Antibody binding to a DUF397 domain-containing protein

The surface covered on this DUF397 domain-containing protein had two parts: a helical stretch near the N-terminus, mixing hydrophobic and charged side chains, and a loop leading into a strand. The binder was an antibody Fv. All structures were computed, and each change in binding reflects a prediction of the variant's interface, not a measurement.

Target: MNKNDLDPAWLEEQLARAEWQTASSGGTNCVEVAFLDSAIVAIRDSKNQHKPPHIFDDAEYDAFVDGIMRGKLRRA

Starting design: VH: EVKLVESGGGLVQPGGSLKLSCAASGITFSSNDMSWVRQTPEKRLEWVAYINKDGSRKYYPDTVKGRFTISRDNAKNSLYLQMSSLRSEDTAMYYCARNLSLYPFRGGMDVWGAGTTVTVSS VL: DIQMTQSPSSLSASLGGKVTITCKASQDTFKFVAWYQHKPGKGPRLLIQYADKLRPDIPSRFTGSGSGRDYSFSISNLEPEDIAIYYCLQAWSDPTFGGGTQLEIK

In silico complex, binder last:
């Protein structure tokens, strides 16, 4: 899946029906993730939902998660 | 025939205020998201305001946020732009336009008026 | 904000010829790009949406293409009515326009 080859009408429909998930509980989270068809992942700021999400393929998202699990993306 | 007609432009001094109007006909106005877009003297087009069909959501670029307010009166098929704290860089032809998408902007803007001129000068 | 860099700023071409205008985005726009024609005294006219989808009443001599950050627009079989300023618009994020291209027919 090359995210640059996505059909824009398809992407618009996917985002319109996306099921957004959060890692935090309550009303304080700022990061939401949606798993779209064709192994596409969307990530957005929950406080700026009119702004476009960031779009990733499954390889990009899996590398990010794997890095976190291995401790590579630790904040100071 | 779908038609948008802007009015209310004019000459105003810096720091002044002006209210633009846009009258819509030939469409079900209350079913449409709307935007204001301006063309500067340098011929650049800049989006300046968005309002969804029931007026519950409004968005602005940082260049006008806090100074411009978009509003609509669906009973009168009218769109408005209240401009305040005007600056020389706000000098432009202002257009109202209909958005084509259920999500802001993505389908573009298909119907535009002919514009109304705002000149901000000492 | 996503910046659209449009080239060229002006061009001159012969009747019946072909011209191509490009827009480069500062970020991926996922083909949410529109192309407009603007003539004096009128509002802009939407020609193409979604990078390559021609609006219903627009002649097929207008075409669009591109993906990612790189988008192109072409007019073939140029006619005198094509004298105008042309703009790209990215509509993935808060909309931003290219700087425009003035087309002249010599």
């Amino acid at each position: 899946m090359n995210k640059n080859d996505l059909d824009p009408a398809w992407l618009e429909e996917q985002l319109a029906r996306a099921e957004w998930q959060t890692a935090s509980s309550g009303g304080t989270n700022c990061v939401e993730v949606a798993f779209l068809d064709s192994a596409i992942v969307a990530i957005r700021d929950s406080k700026n939902q009119h702004k476009p999400p960031h779009i990733f393929d499954d390889a990009e998202y899996d590398a990010f998660v794997d890095g976190i699990m291995r401790g590579k993306l630790r904040r100071a | 025939e779908v038609k948008l007609v802007e009015s209310g432009g004019g000459l105003v001094q810096p720091g002044g205020s002006l209210k633009l109007s846009c009258a819509a006909s030939g469409i079900t106005f209350s079913s449409n998201d709307m935007s204001w877009v301006r063309q500067t003297p340098e011929k650049r087009l800049e989006w300046v305001a968005y309002i969804n069909k029931d007026g519950s959501r409004k968005y602005y670029p940082d260049t006008v946020k806090g100074r411009f307010t978009i509003s609509r009166d669906n009973a009168k098929n009218s769109l408005y732009l209240q401009m305040s704290s005007l600056r020389s860089e706000d000098t432009a032809m202002y257009y109202c336009a209909r958005n084509l998408s259920l999500y802001p902007f993505r389908g573009g803007m298909d119907v535009w008026g002919a514009g109304t001129t705002v000149t901000v000068s000492s | 904000d996503i910046q659209m860099t449009q080239s060229p700023s002006s061009l001159s071409a012969s009747l019946g010829g072909k011209v191509t205008i490009t827009c480069k985005a500062s970020q991926d726009t996922f083909k949410f790009v529109a192309w407009y024609q603007h003539k004096p005294g009128k509002g802009p006219r939407l020609l193409i949406q979604y990078a390559d989808k021609l609006r219903p009443d627009i002649p097929s001599r207008f075409t669009g293409s591109g993906s990612g950050r790189d988008y192109s627009f072409s007019i073939s079989n140029l006619e005198p009515e094509d004298i105008a300023i042309y703009y790209c618009l990215q509509a993935w994020s808060d909309p931003t326009f290219g700087g425009g291209t003035q087309l002249e027919i010599k």

Numbering is sequential along each chain. Binder residues are marked heavy-chain or light-chain, and unmarked residues belong to the target. Each variant was built on the working design, the best found up to that point.

1. Heavy-chain R106W replaced a CDR-H3 arginine that lay against the target's Glu12. It left the antibody a weaker predicted binder. The tryptophan reached Glu12 and Leu15, but light-chain Trp92 lost Leu15 and light-chain Phe30 lost Leu11, suggesting competition for the same patch.

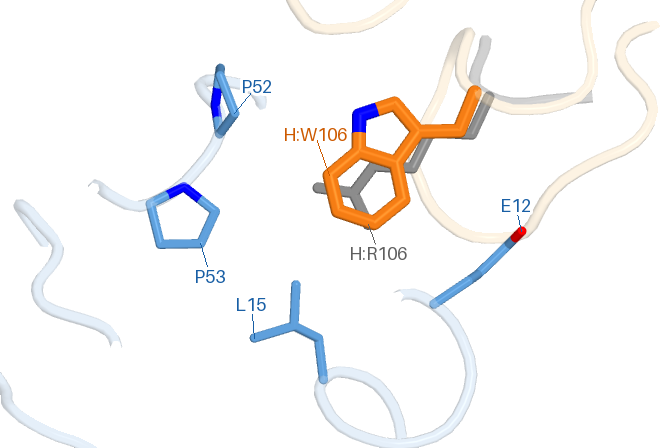
Heavy-chain R106W, with the old side chain gray, the new one orange, and target residues Glu12, Leu15, Pro52 and Pro53 blue. Here and below, any dashes link polar atoms that lie close in one sampled model; only those that persist from model to model count as bonds in the text.

2. Heavy-chain Y103W enlarged a CDR-H3 ring that only grazed Glu12, Gln49 and His50. Modelled binding moved upward, and the mutation was kept. The tryptophan made no stable target contact, so the contacts did not explain the gain.

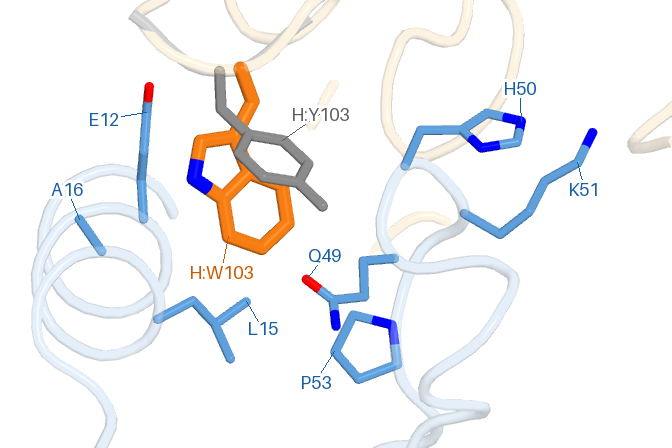
Heavy-chain Y103W beside target Glu12, Gln49 and His50.

3. Light-chain F30M changed a CDR-L1 ring resting on Lys3, Leu11 and Ile55. It weakened predicted binding and was dropped. Methionine kept all three contacts, while heavy-chain Trp103 gained Ala16 and heavy-chain Arg106 lost Glu12, so the cost may have been indirect.

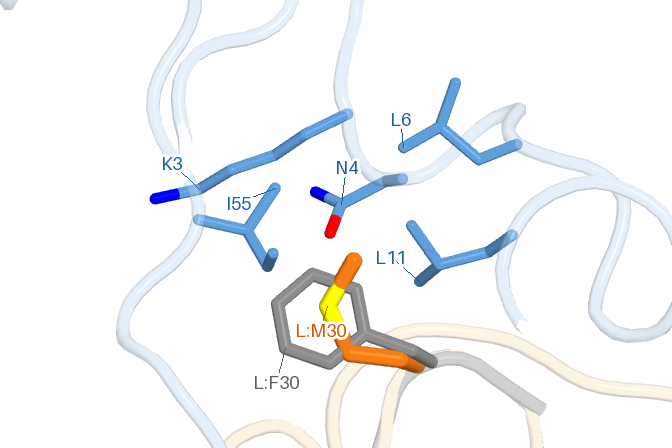
Light-chain F30M beside target Lys3, Leu11 and Ile55.

4. Heavy-chain R57Q/W103Y/P104I changed one CDR-H2 and two CDR-H3 residues, none with a lasting target contact. The result was a stronger predicted binder and became the working design. Heavy-chain Gln57 hydrogen-bonded to Gln49, and heavy-chain Ile104 met Gln49 and His50. The restored tyrosine now covered Glu12, Leu15 and Ala16, with a backbone hydrogen bond to Glu12 and another bond to Arg44. Heavy-chain Leu102 also engaged Glu12 and Glu13. Removing proline may have let the loop settle differently, but no single mutation could be credited.

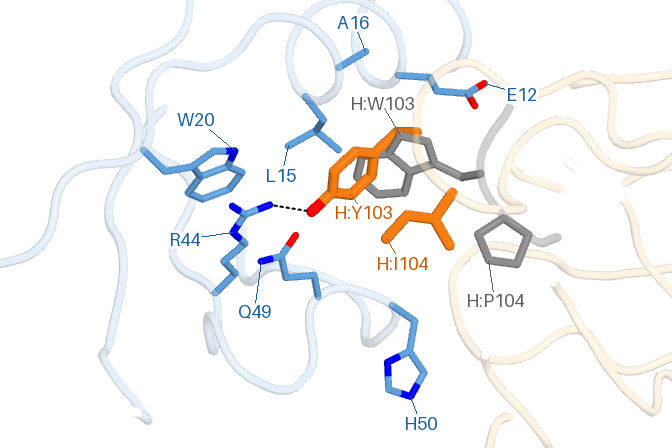
Heavy-chain W103Y/P104I beside target Glu12, Arg44, Gln49 and His50.

5. Heavy-chain S101D/I104T came with light-chain K53L in CDR-L2. The serine had brushed Glu12, the lysine had brushed Asp7, and the isoleucine had rested on Gln49 and His50. Computed binding moved sharply downward. Threonine only skimmed His50, leucine found no partner, and the hydrogen bonds from heavy-chain Gln57 to Gln49 and heavy-chain Tyr103 to Arg44 vanished. Repulsion between the aspartate and Glu12 may have contributed.

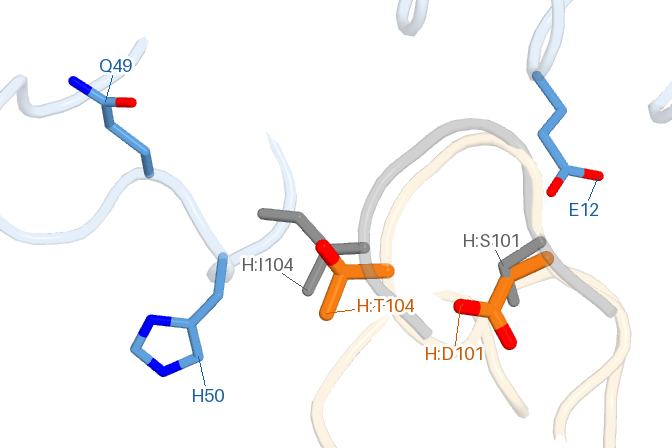
Heavy-chain S101D/I104T beside target Glu12, Gln49 and His50.

6. Light-chain F32G removed a CDR-L1 ring that covered Pro8, Leu11 and Glu12. It greatly weakened predicted binding. Glycine held none of these, and heavy-chain contacts with Gln49, Glu13 and Arg44 were lost too. The ring probably buried the helix face and helped position both chains.

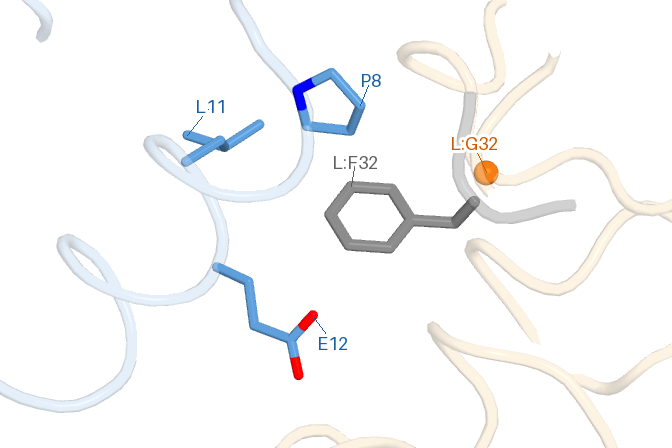
Light-chain F32G beside target Pro8, Leu11 and Glu12.

7. Heavy-chain I104G deleted the side chain lying against Gln49 and His50. It left a weaker binder in the model. Both contacts disappeared, as did the bond from heavy-chain Gln57 to Gln49 and the backbone bond from heavy-chain Tyr103 to Glu12. Bulk here appeared to support the neighbouring contacts.

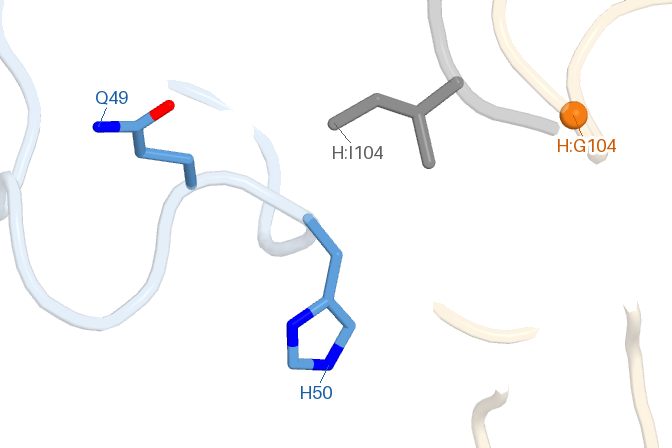
Heavy-chain I104G beside target Gln49 and His50.

8. Light-chain D94N neutralized a CDR-L3 aspartate that formed a salt bridge with Lys51. Predicted binding moved neither up nor down to speak of, and the working design stood. Asparagine merely grazed His50, while heavy-chain Arg106 gained a bond to the Lys51 backbone. The bridge seemed dispensable, as solvent-exposed ones often are.

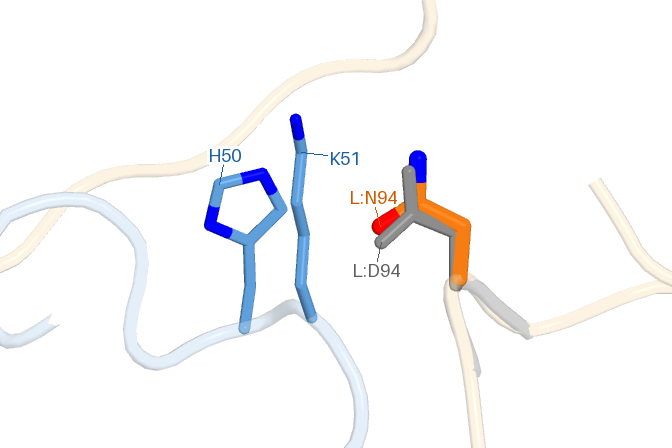
Light-chain D94N beside target His50 and Lys51.

9. Heavy-chain S101R put a long, positive side chain where serine had lightly touched Glu12. It weakened computed binding severely. Arginine made no lasting target contact, and the bonds from heavy-chain Gln57 to Gln49 and heavy-chain Tyr103 to Arg44 broke. The loop's shape may depend on a small, neutral residue here.

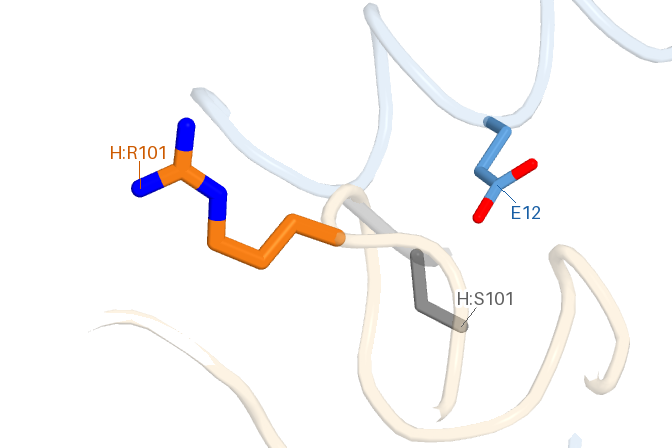
Heavy-chain S101R beside target Glu12.

10. Heavy-chain R106Y replaced an arginine that now touched Glu12 and hydrogen-bonded to the His50 backbone. The variant was a weaker predicted binder. Like tryptophan earlier, tyrosine lay against Glu12 and Leu15, but the backbone bond and two heavy-chain contacts with Gln49 were lost. A flexible, positive side chain apparently suited this site better than a ring.

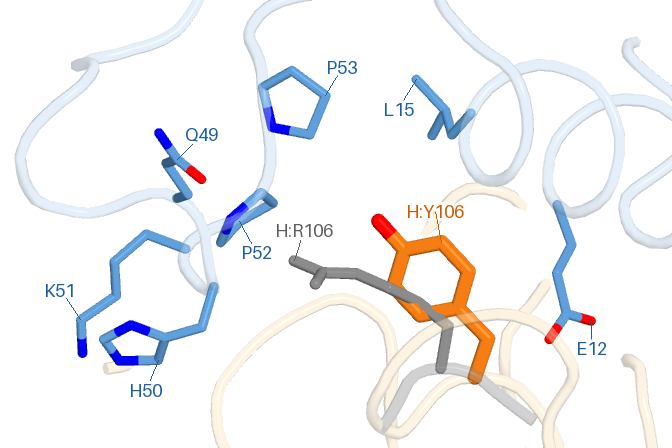
Heavy-chain R106Y beside target Glu12, Leu15 and His50.

11. Light-chain S93A removed the hydroxyl from a CDR-L3 serine touching Pro52. Modelled binding stayed about level, and serine was retained. Alanine made the same contact, so the hydroxyl probably contributed little.

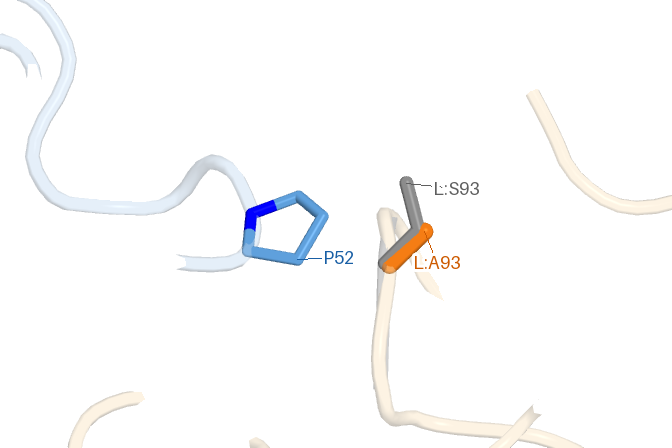
Light-chain S93A beside target Pro52.

12. Light-chain F30M was tried again, with the phenylalanine now touching only Lys3 and Ile55. It improved predicted binding and entered the working design. Methionine kept just Lys3, but light-chain Lys31 met Asn4 and bonded to its backbone, and heavy-chain Arg106 bonded to the Lys51 backbone. The contrast with variant 3 suggested that this mutation's value depended on the heavy-chain changes made in between.

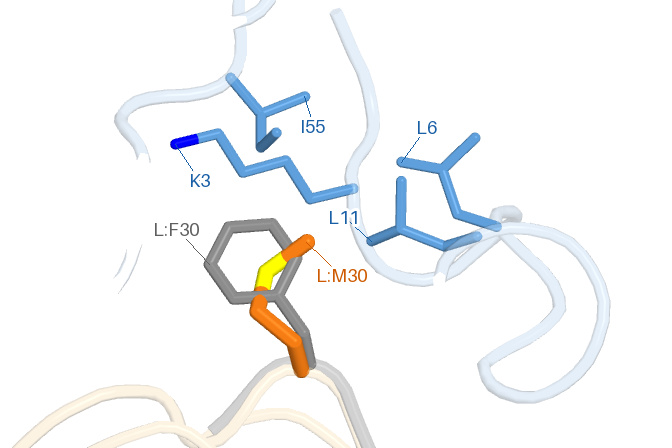
Light-chain F30M beside target Lys3, Leu6, Leu11 and Ile55.

13. Light-chain W92R replaced the CDR-L3 tryptophan spanning Leu11, Leu15, Pro52, Pro53 and Ile55. It left a far weaker predicted binder. Arginine retained only Pro52 and sat near the positive Lys3, while heavy-chain Tyr103 lost packing against the helix. Uncovering a hydrophobic patch and adding repulsion were the likely costs.

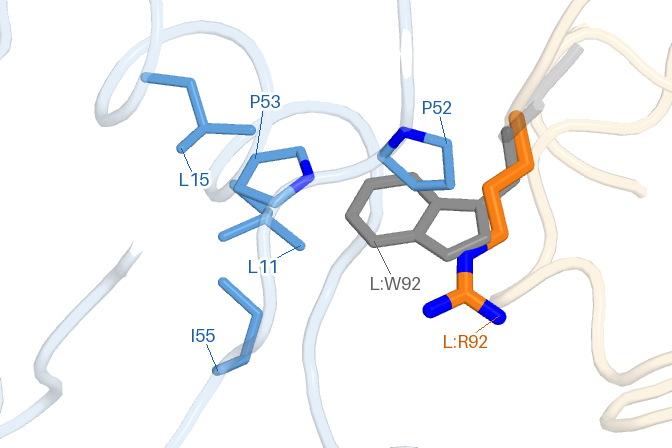
Light-chain W92R beside target Leu11, Leu15, Pro52, Pro53 and Ile55.

14. Heavy-chain Y103R changed the tyrosine that lay along Glu12, Leu15 and Ala16 and bonded to Arg44 and the Gln49 backbone. In the model, binding fell steeply. Arginine stayed on the helix and even bonded to the Leu15 backbone, but lost the bonds to Arg44 and Gln49. Its charge, close to that of Arg44, probably turned an attraction into a repulsion.

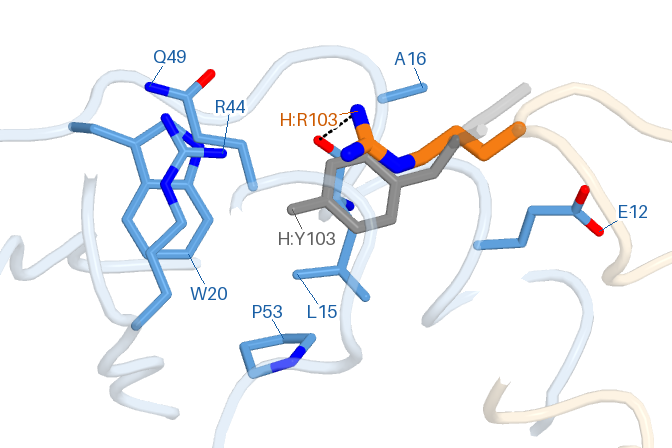
Heavy-chain Y103R beside target Leu15, Ala16, Arg44 and Gln49.

15. Heavy-chain L102A/Y103L was combined with light-chain M30L. The original leucine had touched Glu12 and Glu13, the tyrosine had linked the helix to Arg44 and Gln49, and the methionine had touched Lys3. Together the mutations greatly weakened predicted binding. Alanine kept only its backbone bond to Glu12, heavy-chain Leu103 met the helix without hydrogen bonds, and light-chain Leu30 made only glancing contacts. Any of these losses could have mattered.

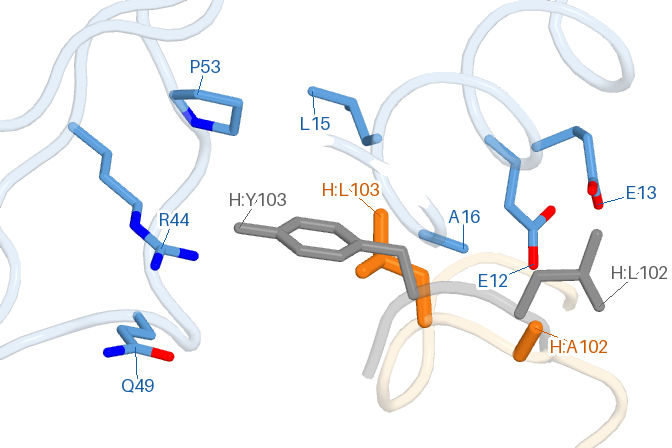
Heavy-chain L102A/Y103L beside target Glu12, Glu13, Leu15 and Arg44.

16. Light-chain D94R reversed the charge paired with Lys51. It left a roughly equal predicted binder and was not carried forward. Arginine leaned on His50 instead, and heavy-chain contacts with the target loop were reshuffled. As with asparagine, losing the salt bridge appeared to cost little.

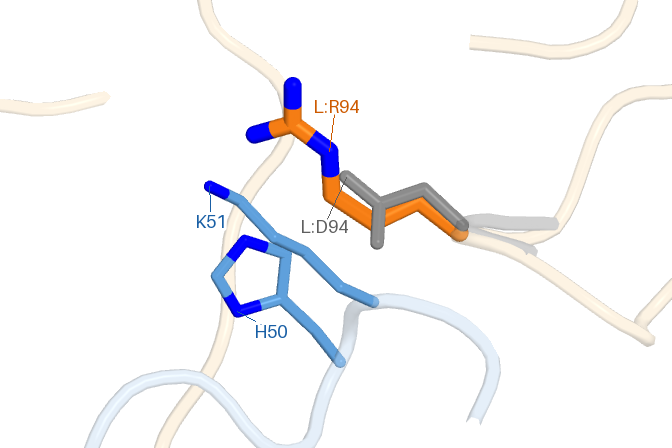
Light-chain D94R beside target His50 and Lys51.

17. Heavy-chain L102K added charge where leucine lay against Glu12 and Glu13. Computed binding hardly moved, and leucine stayed. Lysine preserved the contacts and formed a salt bridge with Glu13, while heavy-chain Tyr103 lost its bond to the Gln49 backbone. That loss, or the cost of desolvating the charges, may have offset the bridge.

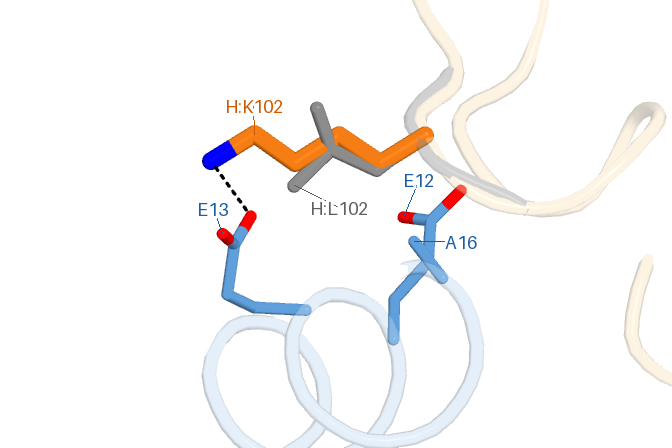
Heavy-chain L102K beside target Glu12, Glu13 and Ala16.

18. Heavy-chain F105L was joined with light-chain F32Y/Y50N. Heavy-chain Phe105 had touched His50, light-chain Phe32 had covered Pro8, Leu11 and Glu12, and light-chain Tyr50 in CDR-L2 had met Pro8 and Ala9 while bonding to Glu12. The combination weakened modelled binding drastically. Leucine only skimmed His50, asparagine kept just Pro8, and heavy-chain Leu102 let go of Glu12. The new tyrosine lost Leu11 but bonded to Glu12 and the Pro8 backbone. New polar contacts seemingly could not replace the lost packing, though the mutations were not tested separately.

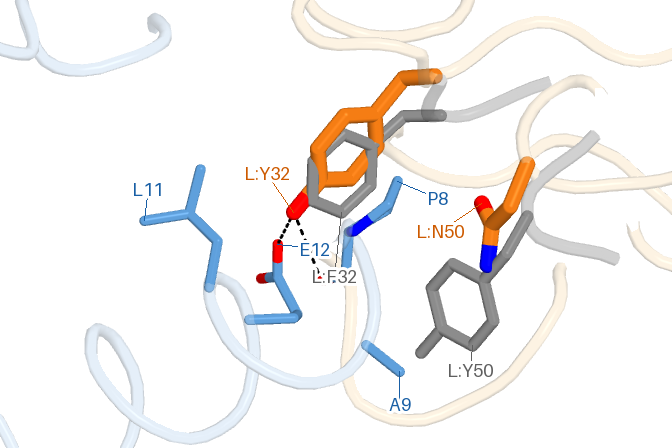
Light-chain F32Y/Y50N beside target Pro8, Ala9, Leu11 and Glu12.

The best design was variant 12, which differed from the start by heavy-chain R57Q/P104I and light-chain F30M. Its interface was modelled with confidence, and it was predicted to bind far better than the starting antibody.

Final design: VH: EVKLVESGGGLVQPGGSLKLSCAASGITFSSNDMSWVRQTPEKRLEWVAYINKDGSQKYYPDTVKGRFTISRDNAKNSLYLQMSSLRSEDTAMYYCARNLSLYIFRGGMDVWGAGTTVTVSS VL: DIQMTQSPSSLSASLGGKVTITCKASQDTMKFVAWYQHKPGKGPRLLIQYADKLRPDIPSRFTGSGSGRDYSFSISNLEPEDIAIYYCLQAWSDPTFGGGTQLEIK

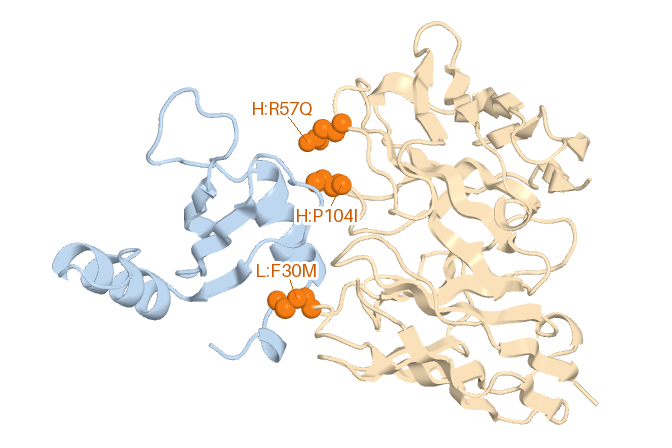
The final complex, with the target pale blue, the binder pale orange, and side chains that differ from the start as orange spheres.

The predictions favored aromatic cover for the target's hydrophobic surface: light-chain Trp92 across Leu11, Leu15, Pro52, Pro53 and Ile55, and light-chain Phe32 over Pro8 and Leu11. In CDR-H3 they favored heavy-chain Tyr103 linking the helix to Arg44, the bulk of heavy-chain Ile104 against Gln49 and His50, the small heavy-chain Ser101, and heavy-chain Arg106 between Glu12 and the target loop's backbone. Heavy-chain Gln57 and light-chain Tyr50 supplied hydrogen bonds whose separate worth was untested, and light-chain Met30 helped only with the remodelled heavy chain.

Light-chain positions 93 and 94 tolerated the changes tried, and heavy-chain position 102 accepted lysine. The predictions argued against glycine at packing positions, aromatic rings at heavy-chain position 106, and arginine at heavy-chain position 101, on the hydrophobic patch near Lys3, or next to Arg44.